Target: MEKMDNLDIVQEKKDGIHIVRLDGVLDSSTCMNFGVVFNAIAEKSELLLILDLKKLKYINSVGIGTIVSNIRKIQNADGKACFYQVSDEVKHVFDLTGLSNIFFFFDDEASAVNFLSQS

Starting binder: NEIRFEDLTPEEREEIIQLLAALLAALGDDNDSDSEEYRRLVRRFNDFKDHGEPTVEEIRSVAREILELIR

Structure prediction before any mutation:
């Protein structure tokens, strides 16, 4: 009954790009913490985003759905977002559901920055 | 070459079902729950859960349609 604080969210902003780094577990018990951060970004009209999953230790389908729905809202608001360092396991779920055709994935930070800098 | 739903582990199948459920919940939270499009997607999803054998193409179609409706 004691796994409620297993997600650390580190934010930084670099050259107009908002970088959100997830460290730990993203599931139904922590997804509200992610939503609070994301709503704050949306309220500030931060339209260029990297979601860094390099330190994500575990994610379930609720966590993936939370990420995907929020990233889609940024895309629909004429923003650009991408995923950084997505594990093979998570990428497999995106491939199975066809979501990999909708979103952008990078393992190299310079490539992610370059993608977001294109008009 | 193509992945079929029955070729997935039970855990993978459950992950996909739970992902679709999470996406539908997000769509419904935008107060679009009364739309015929939303109700149709909920019915298709429930058919997947209850009858158990969607194709990968059917899964991808539902996921894409949900995301097209999220605003």
């Amino acid at each position: 009954m004691e796994k409620m604080d297993n997600l650390d969210i580190v934010q930084e902003k670099k050259d107009g790009i908002h970088i959100v780094r997830l460290d730990g577990v993203l599931d139904s018990s922590t997804c509200m913490n992610f939503g609070v951060v994301f709503n704050a970004i949306a309220e500030k009209s931060e339209l260029l985003l990297i979601l860094d999953l390099k330190k994500l230790k575990y994610i379930n389908s609720v966590g993936i759905g939370t990420i995907v729905s929020n990233i889609r809202k940024i895309q629909n608001a004429d923003g650009k977002a991408c995923f950084y360092q997505v594990s093979d396991e998570v990428k497999h779920v995106f491939d199975l559901t066809g979501l990999s055709n909708i979103f952008f994935f990078f393992d190299d930070e310079a490539s992610a920055v370059n993608f977001l800098s294109q008009s | 070459n193509e992945i079929r739903f029955e070729d997935l582990t039970p855990e993978e199948r459950e992950e996909i079902i739970q992902l679709l459920a999470a996406l539908l919940a997000a769509l419904g939270d935008d107060n679009d729950s009364d739309s015929e499009e939303y109700r149709r997607l909920v019915r298709r999803f429930n058919d997947f859960k209850d009858h158990g054998e969607p194709t990968v193409e059917e899964i991808r179609s539902v996921a894409r349609e949900i995301l097209e409706l999220i605003r």

The target is an anti-sigma factor antagonist, or possibly one domain of it, from an unclassified Spirochaetota bacterium. The 71-residue minibinder uses its first and third helices to cover a largely nonpolar patch formed by target I64, V68, L96, T97 and L99. Around that patch lie target S61, R72, K73, N76, H92 and D95.

Every structure and binding outcome here is predicted, with nothing measured. Each step mutates the incumbent, the best binder so far, and is compared with it.

## Step 1: E15Y/L19H/L23M

In binder helix 1, E15 forms a backbone hydrogen bond with target S61, L19 rests on target I64, and L23 covers target G65 and V68. The variant is predicted to bind far less strongly than the starting design. No reliable complex emerges. A polar histidine may suit I64 poorly, though any of the mutations could be responsible.

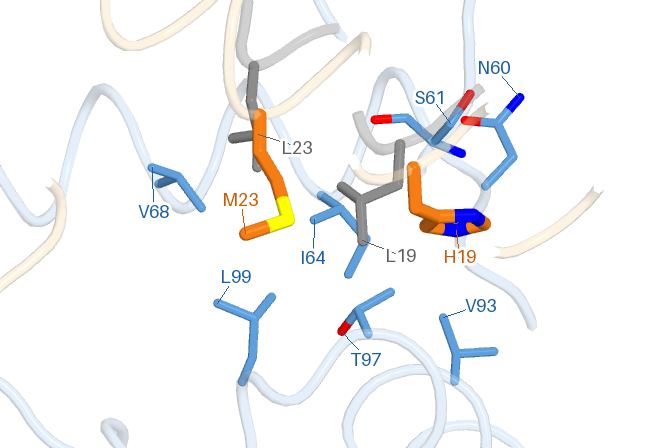
L19H and L23M near target S61, I64 and V68, with old side chains gray, new ones orange and target residues blue. The close-ups each come from a single predicted structure, whose polar contacts are dashed; the discussion ignores those that don't recur across predictions.

## Step 2: I59V/L67K/E68Q

In helix 3, I59 meets target T97 and E68 grazes target R72. L67 sits against target V68, L99 and F103, with a backbone hydrogen bond to R72. These mutations are expected to lower affinity sharply, and the binder finds no settled position. Lysine is the likeliest culprit, putting a positive charge among nonpolar groups and beside an arginine.

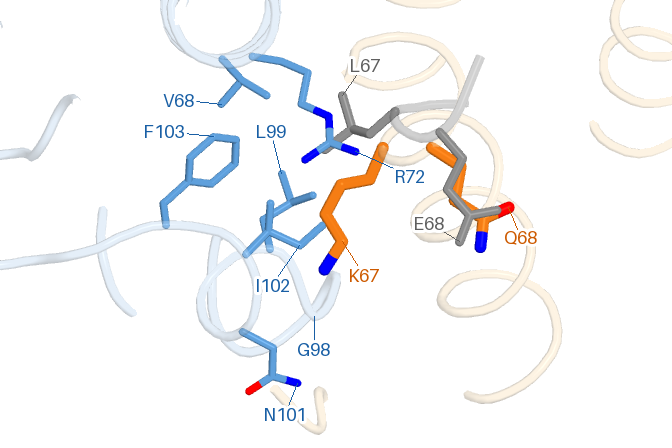
L67K and E68Q, overlaid on the earlier pose, with target V68, R72 and L99.

## Step 3: L23Q/D30E/R60H

L23 covers target G65 and V68, and D30 pairs with target K73. R60 lies along target L96, T97 and G98, hydrogen bonding to the backbone of D95 and L96. In the model, this variant sticks far worse than the incumbent, and its placement is uncertain. D30E keeps its charge, so suspicion falls on the polar glutamine, or on a histidine too short for those backbone bonds.

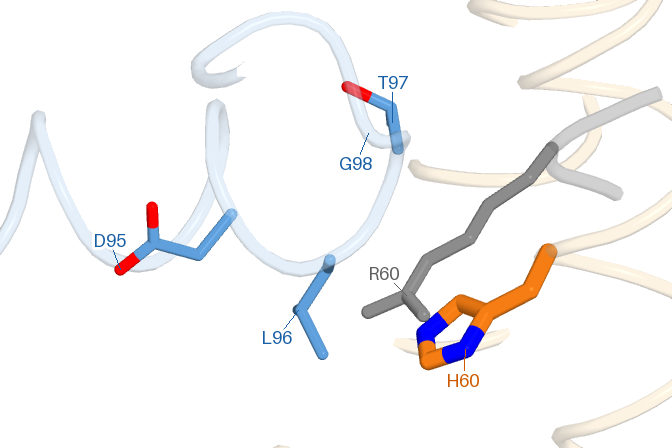
R60H beside target D95, L96, T97 and G98.

## Step 4: E12M/L23F/I59L

E12 hydrogen bonds to target H92, L23 lies over target G65 and V68, and I59 touches target T97. The variant is likely a much looser binder, with no dependable docking. Methionine gives up the carboxylate that engages H92, and phenylalanine may crowd the helix surface at G65.

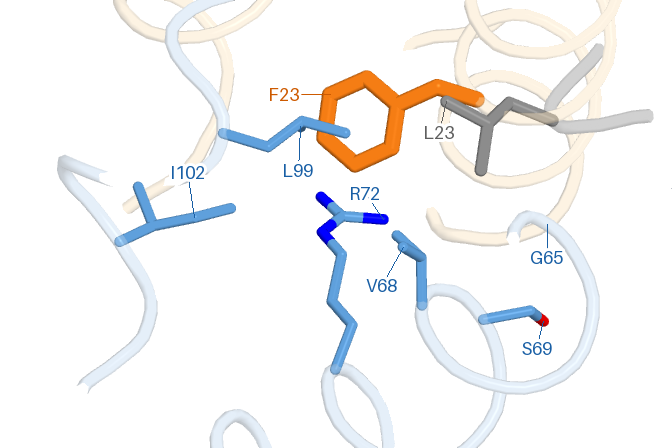
L23F near target G65, V68 and S69.

## Step 5: V56Q/R60T/L67P

V56 brushes target L96, R60 bonds to the target backbone at D95 and L96, and L67 nestles by target V68, L99 and F103. With these mutations installed, the binder is predicted to be far inferior. The complex is unresolved. Proline probably distorts the end of helix 3, and threonine offers little reach.

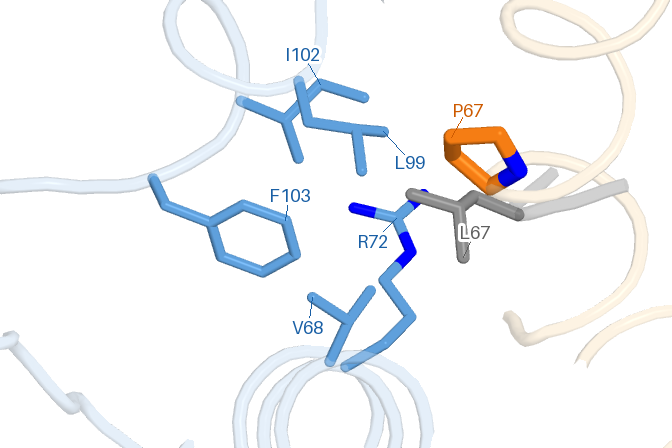
L67P, overlaid on the earlier pose, with target V68, R72 and L99.

## Step 6: E15I/L19I/R60Q

E15 contacts target S61, L19 target I64, and R60 the target stretch from D95 to G98. The computed result is poorer binding.

I15 trades the S61 bond for contact with target V93, while I19 touches target S61, I64 and V93, and binder Q18 now bonds to S61. Q60 keeps the D95 bond but leaves L96, and binder L67 loses target F103. The new contacts apparently do not repay the losses, perhaps because beta-branched isoleucines fit helix 1 less well here.

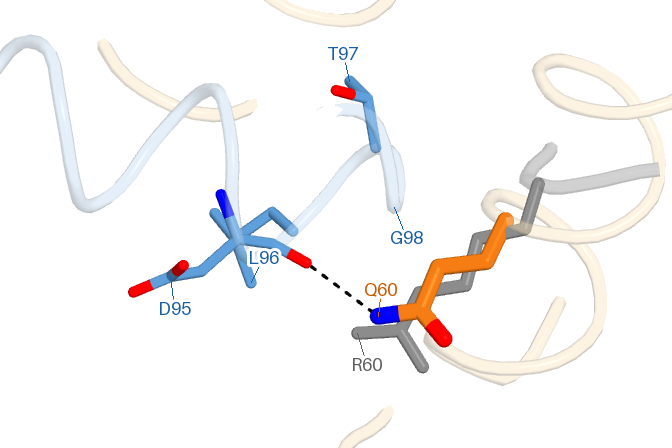
R60Q beside target D95, L96, T97 and G98.

## Step 7: L19D/D30R/L67I

L19 rests on target I64, D30 pairs with target K73, and L67 meets target V68, L99 and F103. Binding is predicted to be much weaker than the incumbent's, and no credible arrangement appears. Aspartate would bury a charge against I64, and arginine would repel K73; either could suffice.

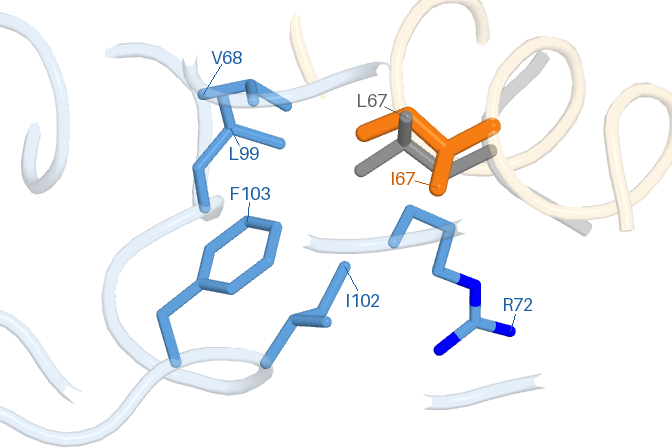
L67I, overlaid on the earlier pose, with target V68, R72 and L99.

## Step 8: I16V/I59V/R60Q

I16 touches target L96 and T97, I59 touches T97, and R60 bonds to the target backbone at D95 and L96. These mutations are expected to raise affinity, and the variant becomes the incumbent.

V16 keeps its partners, V59 has no persistent contact, and binder E15 gains target V93. Q60 makes both backbone bonds, so a neutral amide evidently serves here. Smaller side chains may let the helices seat more comfortably, but no mutation can be credited alone.

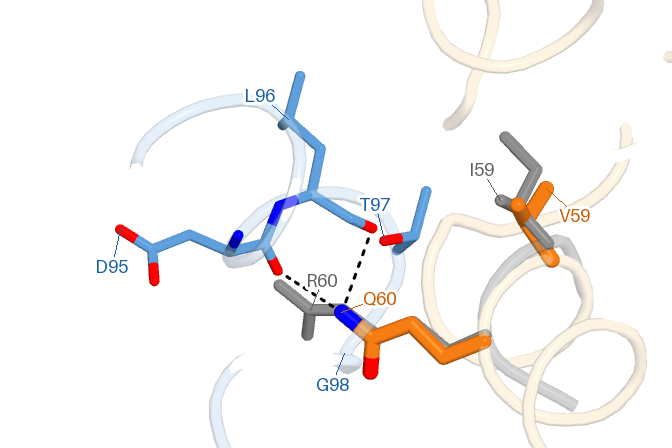
R60Q and I59V with target D95, L96, T97 and G98.

## Step 9: E15I/Q60A/L67I

E15 contacts target S61 and V93, and Q60 holds the target backbone at D95 and L96. L67 now touches target V68, R72, L99, I102 and F103. The modelled variant adheres far worse than the incumbent.

The binder shifts. A60 loses steady contact, I15 only skims target L96, and I67 moves to target G98, L99 and I102. Binder D30 switches from target K73 to R72. Alanine cannot make side-chain hydrogen bonds, which may help explain the slip.

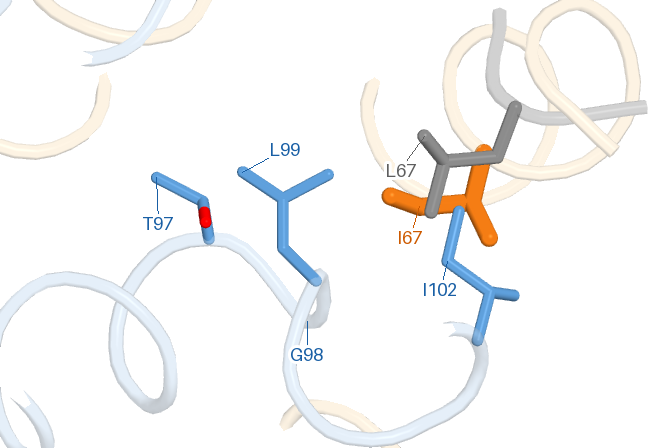
L67I with target G98, L99 and I102, the old binder overlaid on the new pose.

## Step 10: L19R/A22K/I70L

L19 meets target I64, and A22 lightly touches target S61, V62 and G65. I70, just beyond helix 3, lies against target S69, R72 and K73, with a backbone hydrogen bond to N76. Much looser binding is likely, and the model cannot place the binder with confidence. Long, charged side chains at 19 and 22 probably fit badly on this close, mostly nonpolar face.

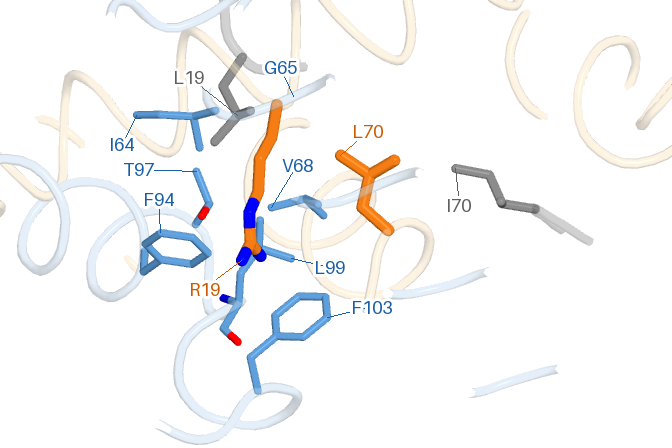
I70L and L19R, overlaid on the earlier pose, with target I64, G65 and V68.

## Step 11: L23Q/A26L/Q60A

L23 covers target G65 and V68, A26 grazes target S69, and Q60 bonds to the target backbone. The prediction is a greatly inferior binder with no well-defined complex. It plausibly loses nonpolar contact and hydrogen bonds together, while leucine may crowd S69.

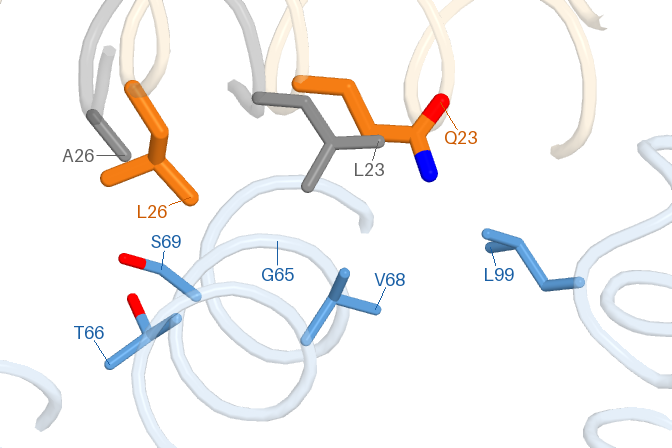
L23Q and A26L near target G65, V68 and S69.

## Step 12: E12R/A63S/I70K

E12 bonds to target H92 and touches L96, A63 skims target T97 and L99, and I70 lies by target R72 and K73. Predicted binding is far poorer, and the docking is unreliable. Lysine beside two basic residues invites repulsion, and arginine cannot replace glutamate as a hydrogen-bond acceptor.

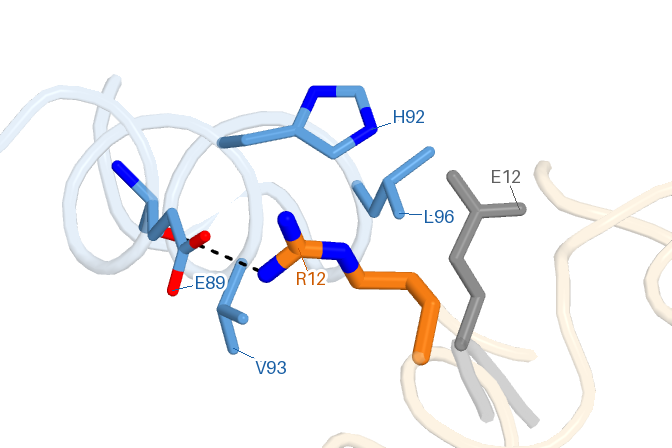
E12R near target E89, H92 and L96.

## Step 13: E12Y/E15K/L67R

E12 engages target H92 and L96, E15 target S61 and V93, and L67 the hollow around target L99. The variant is computed to bind far less strongly than the incumbent, without a stable pose. As in step 2, a positive charge at 67 probably suits that hollow badly, though both glutamates are also gone.

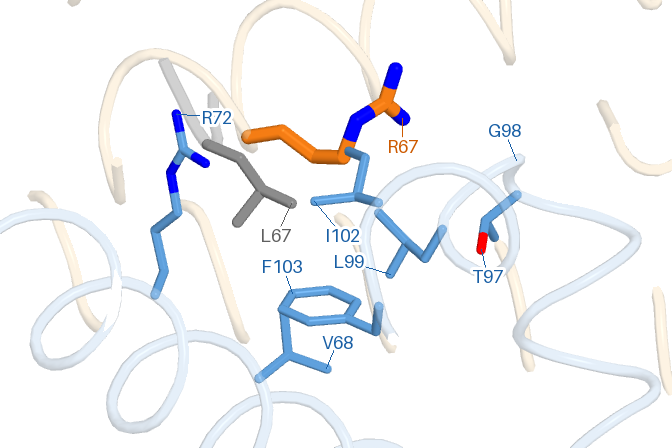
L67R, overlaid on the earlier pose, with target R72, L99 and I102.

## Step 14: E12Y/Q60Y/E68H

E12 bonds to target H92, Q60 follows target D95 to G98, and E68 brushes target R72. These mutations are expected to cut affinity steeply. No trustworthy contacts remain to inspect, but the tyrosines may be too bulky and rigid to reproduce the hydrogen bonds at 12 and 60.

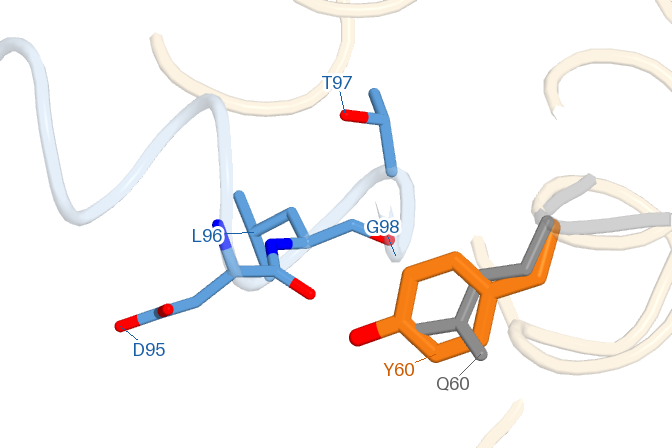
Q60Y, overlaid on the earlier pose, with target D95 to G98.

## Step 15: E15T/K49R/A63M

E15 contacts target S61 and V93, K49 in helix 2 has no lasting target contact, and A63 just reaches target T97 and L99. This variant is modelled to stick better and replaces the incumbent.

T15 retains the backbone bond to S61, and R49 stays off the interface. M63 settles against T97 and L99, while binder L67 gives up target V68 and F103. Methionine filling space left by alanine is a plausible, though unisolated, source of the gain.

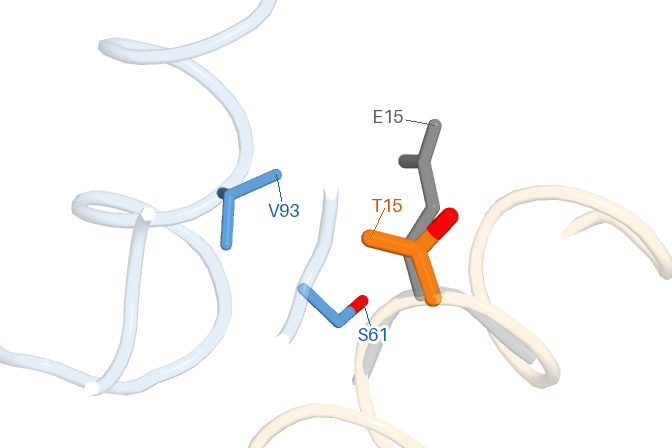
E15T with target S61 and V93.

## Step 16: I3F/D7I/D30E

In the incumbent, neither I3 and D7 in the opening loop nor D30 in helix 1 touches the target consistently. The variant is likely tighter and becomes the incumbent.

F3 and I7 remain out of steady contact, but E30 restores the salt bridge to target K73, perhaps through its longer reach. D30E also appeared in step 3, which suggests the other mutations caused that loss.

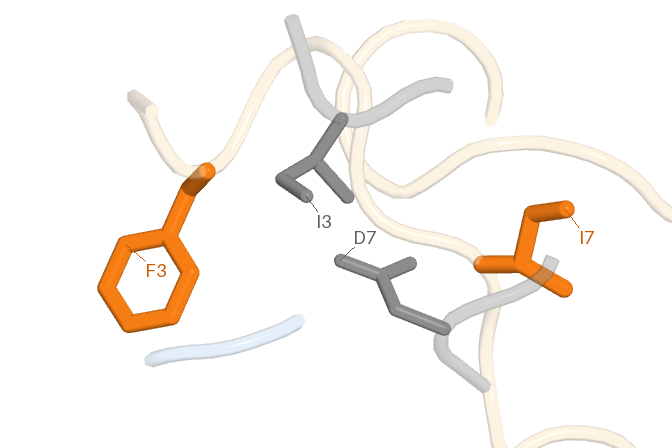
I3F and D7I, the old binder overlaid on the new pose, with no target residue close enough to draw.

## Step 17: E12R/L23Y/I70V

E12 engages target H92 and L96, L23 target G65 and V68, and I70 target R72, K73 and N76. With these installed, the binder is predicted to be much inferior, and its position is undetermined. Echoing step 4, the H92 partner is removed and an aromatic ring may crowd G65.

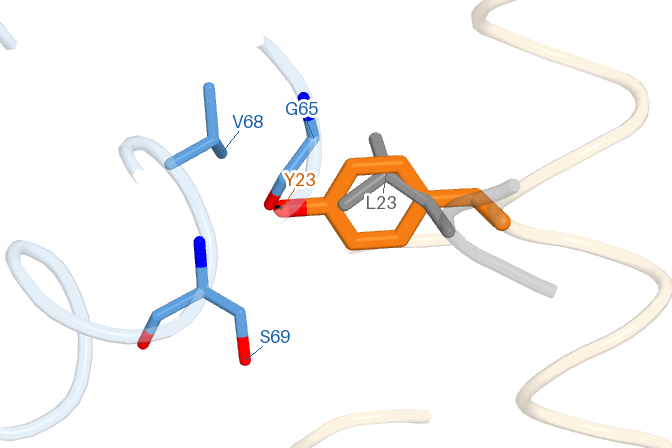
L23Y near target G65, V68 and S69.

## Step 18: R4L/E58L/R71Q

R4 and E58 make no regular target contact, while the terminal R71 brushes target K73 and N76. The computed outcome is improved binding, and the mutations are kept.

L4 and L58 stay off the interface and Q71 remains marginal, but binder F3 now lies against target D95 and L96. The loop may have resettled, and removing a positive charge near K73 may help; the contacts do not establish the cause.

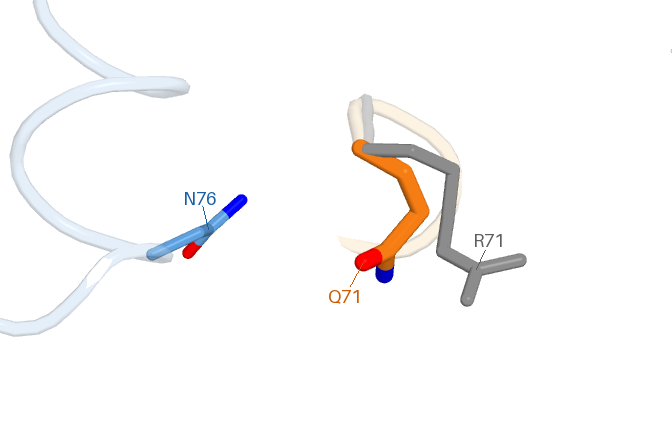
R71Q beside target N76.

## What the target wants

The best design combines steps 8, 15, 16 and 18, and is predicted to bind far better than the start, with a confidently modelled interface.

Final binder: NEFLFEILTPEERETVIQLLAALLAALGDENDSDSEEYRRLVRRFNDFRDHGEPTVELVQSVMREILELIQ

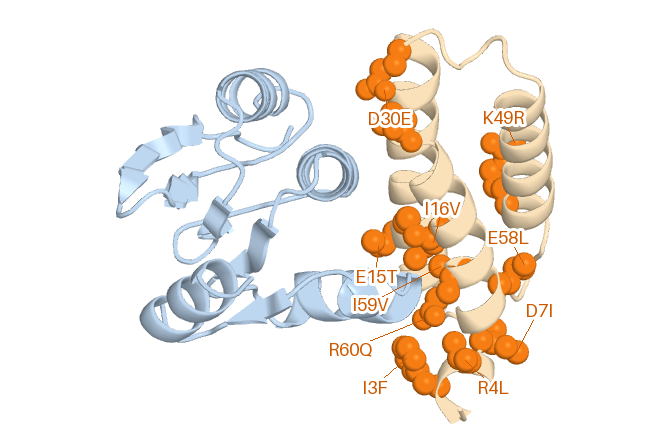
The final complex, with the target pale blue, the binder pale orange and side chains that differ from the start as orange spheres.

Because mutations always came in groups, preferences at single positions are inferences. The predictions favor a nonpolar binder center: L19 on target I64, L23 on G65 and V68, M63 on T97 and L99, and L67 on R72, L99 and I102. Binder F3, V56 and V59 extend this around target L96 and T97, while small A22 fits against target V62.

At the rim, they favor binder E12 for target H92, T15 with its backbone bond to S61, E30 for K73, and Q60 for the backbone of D95 and L96. Binder I70 lies along target R72 and K73 and makes a backbone bond to N76.

Every variant that altered binder E12, L19, L23, L67 or I70 is predicted to bind worse, so these are best kept. The predictions argue against charges in the nonpolar center, positive residues facing target R72 and K73, aromatic bulk at binder 23, proline in helix 3, and a residue at 60 that cannot hydrogen bond to the target backbone.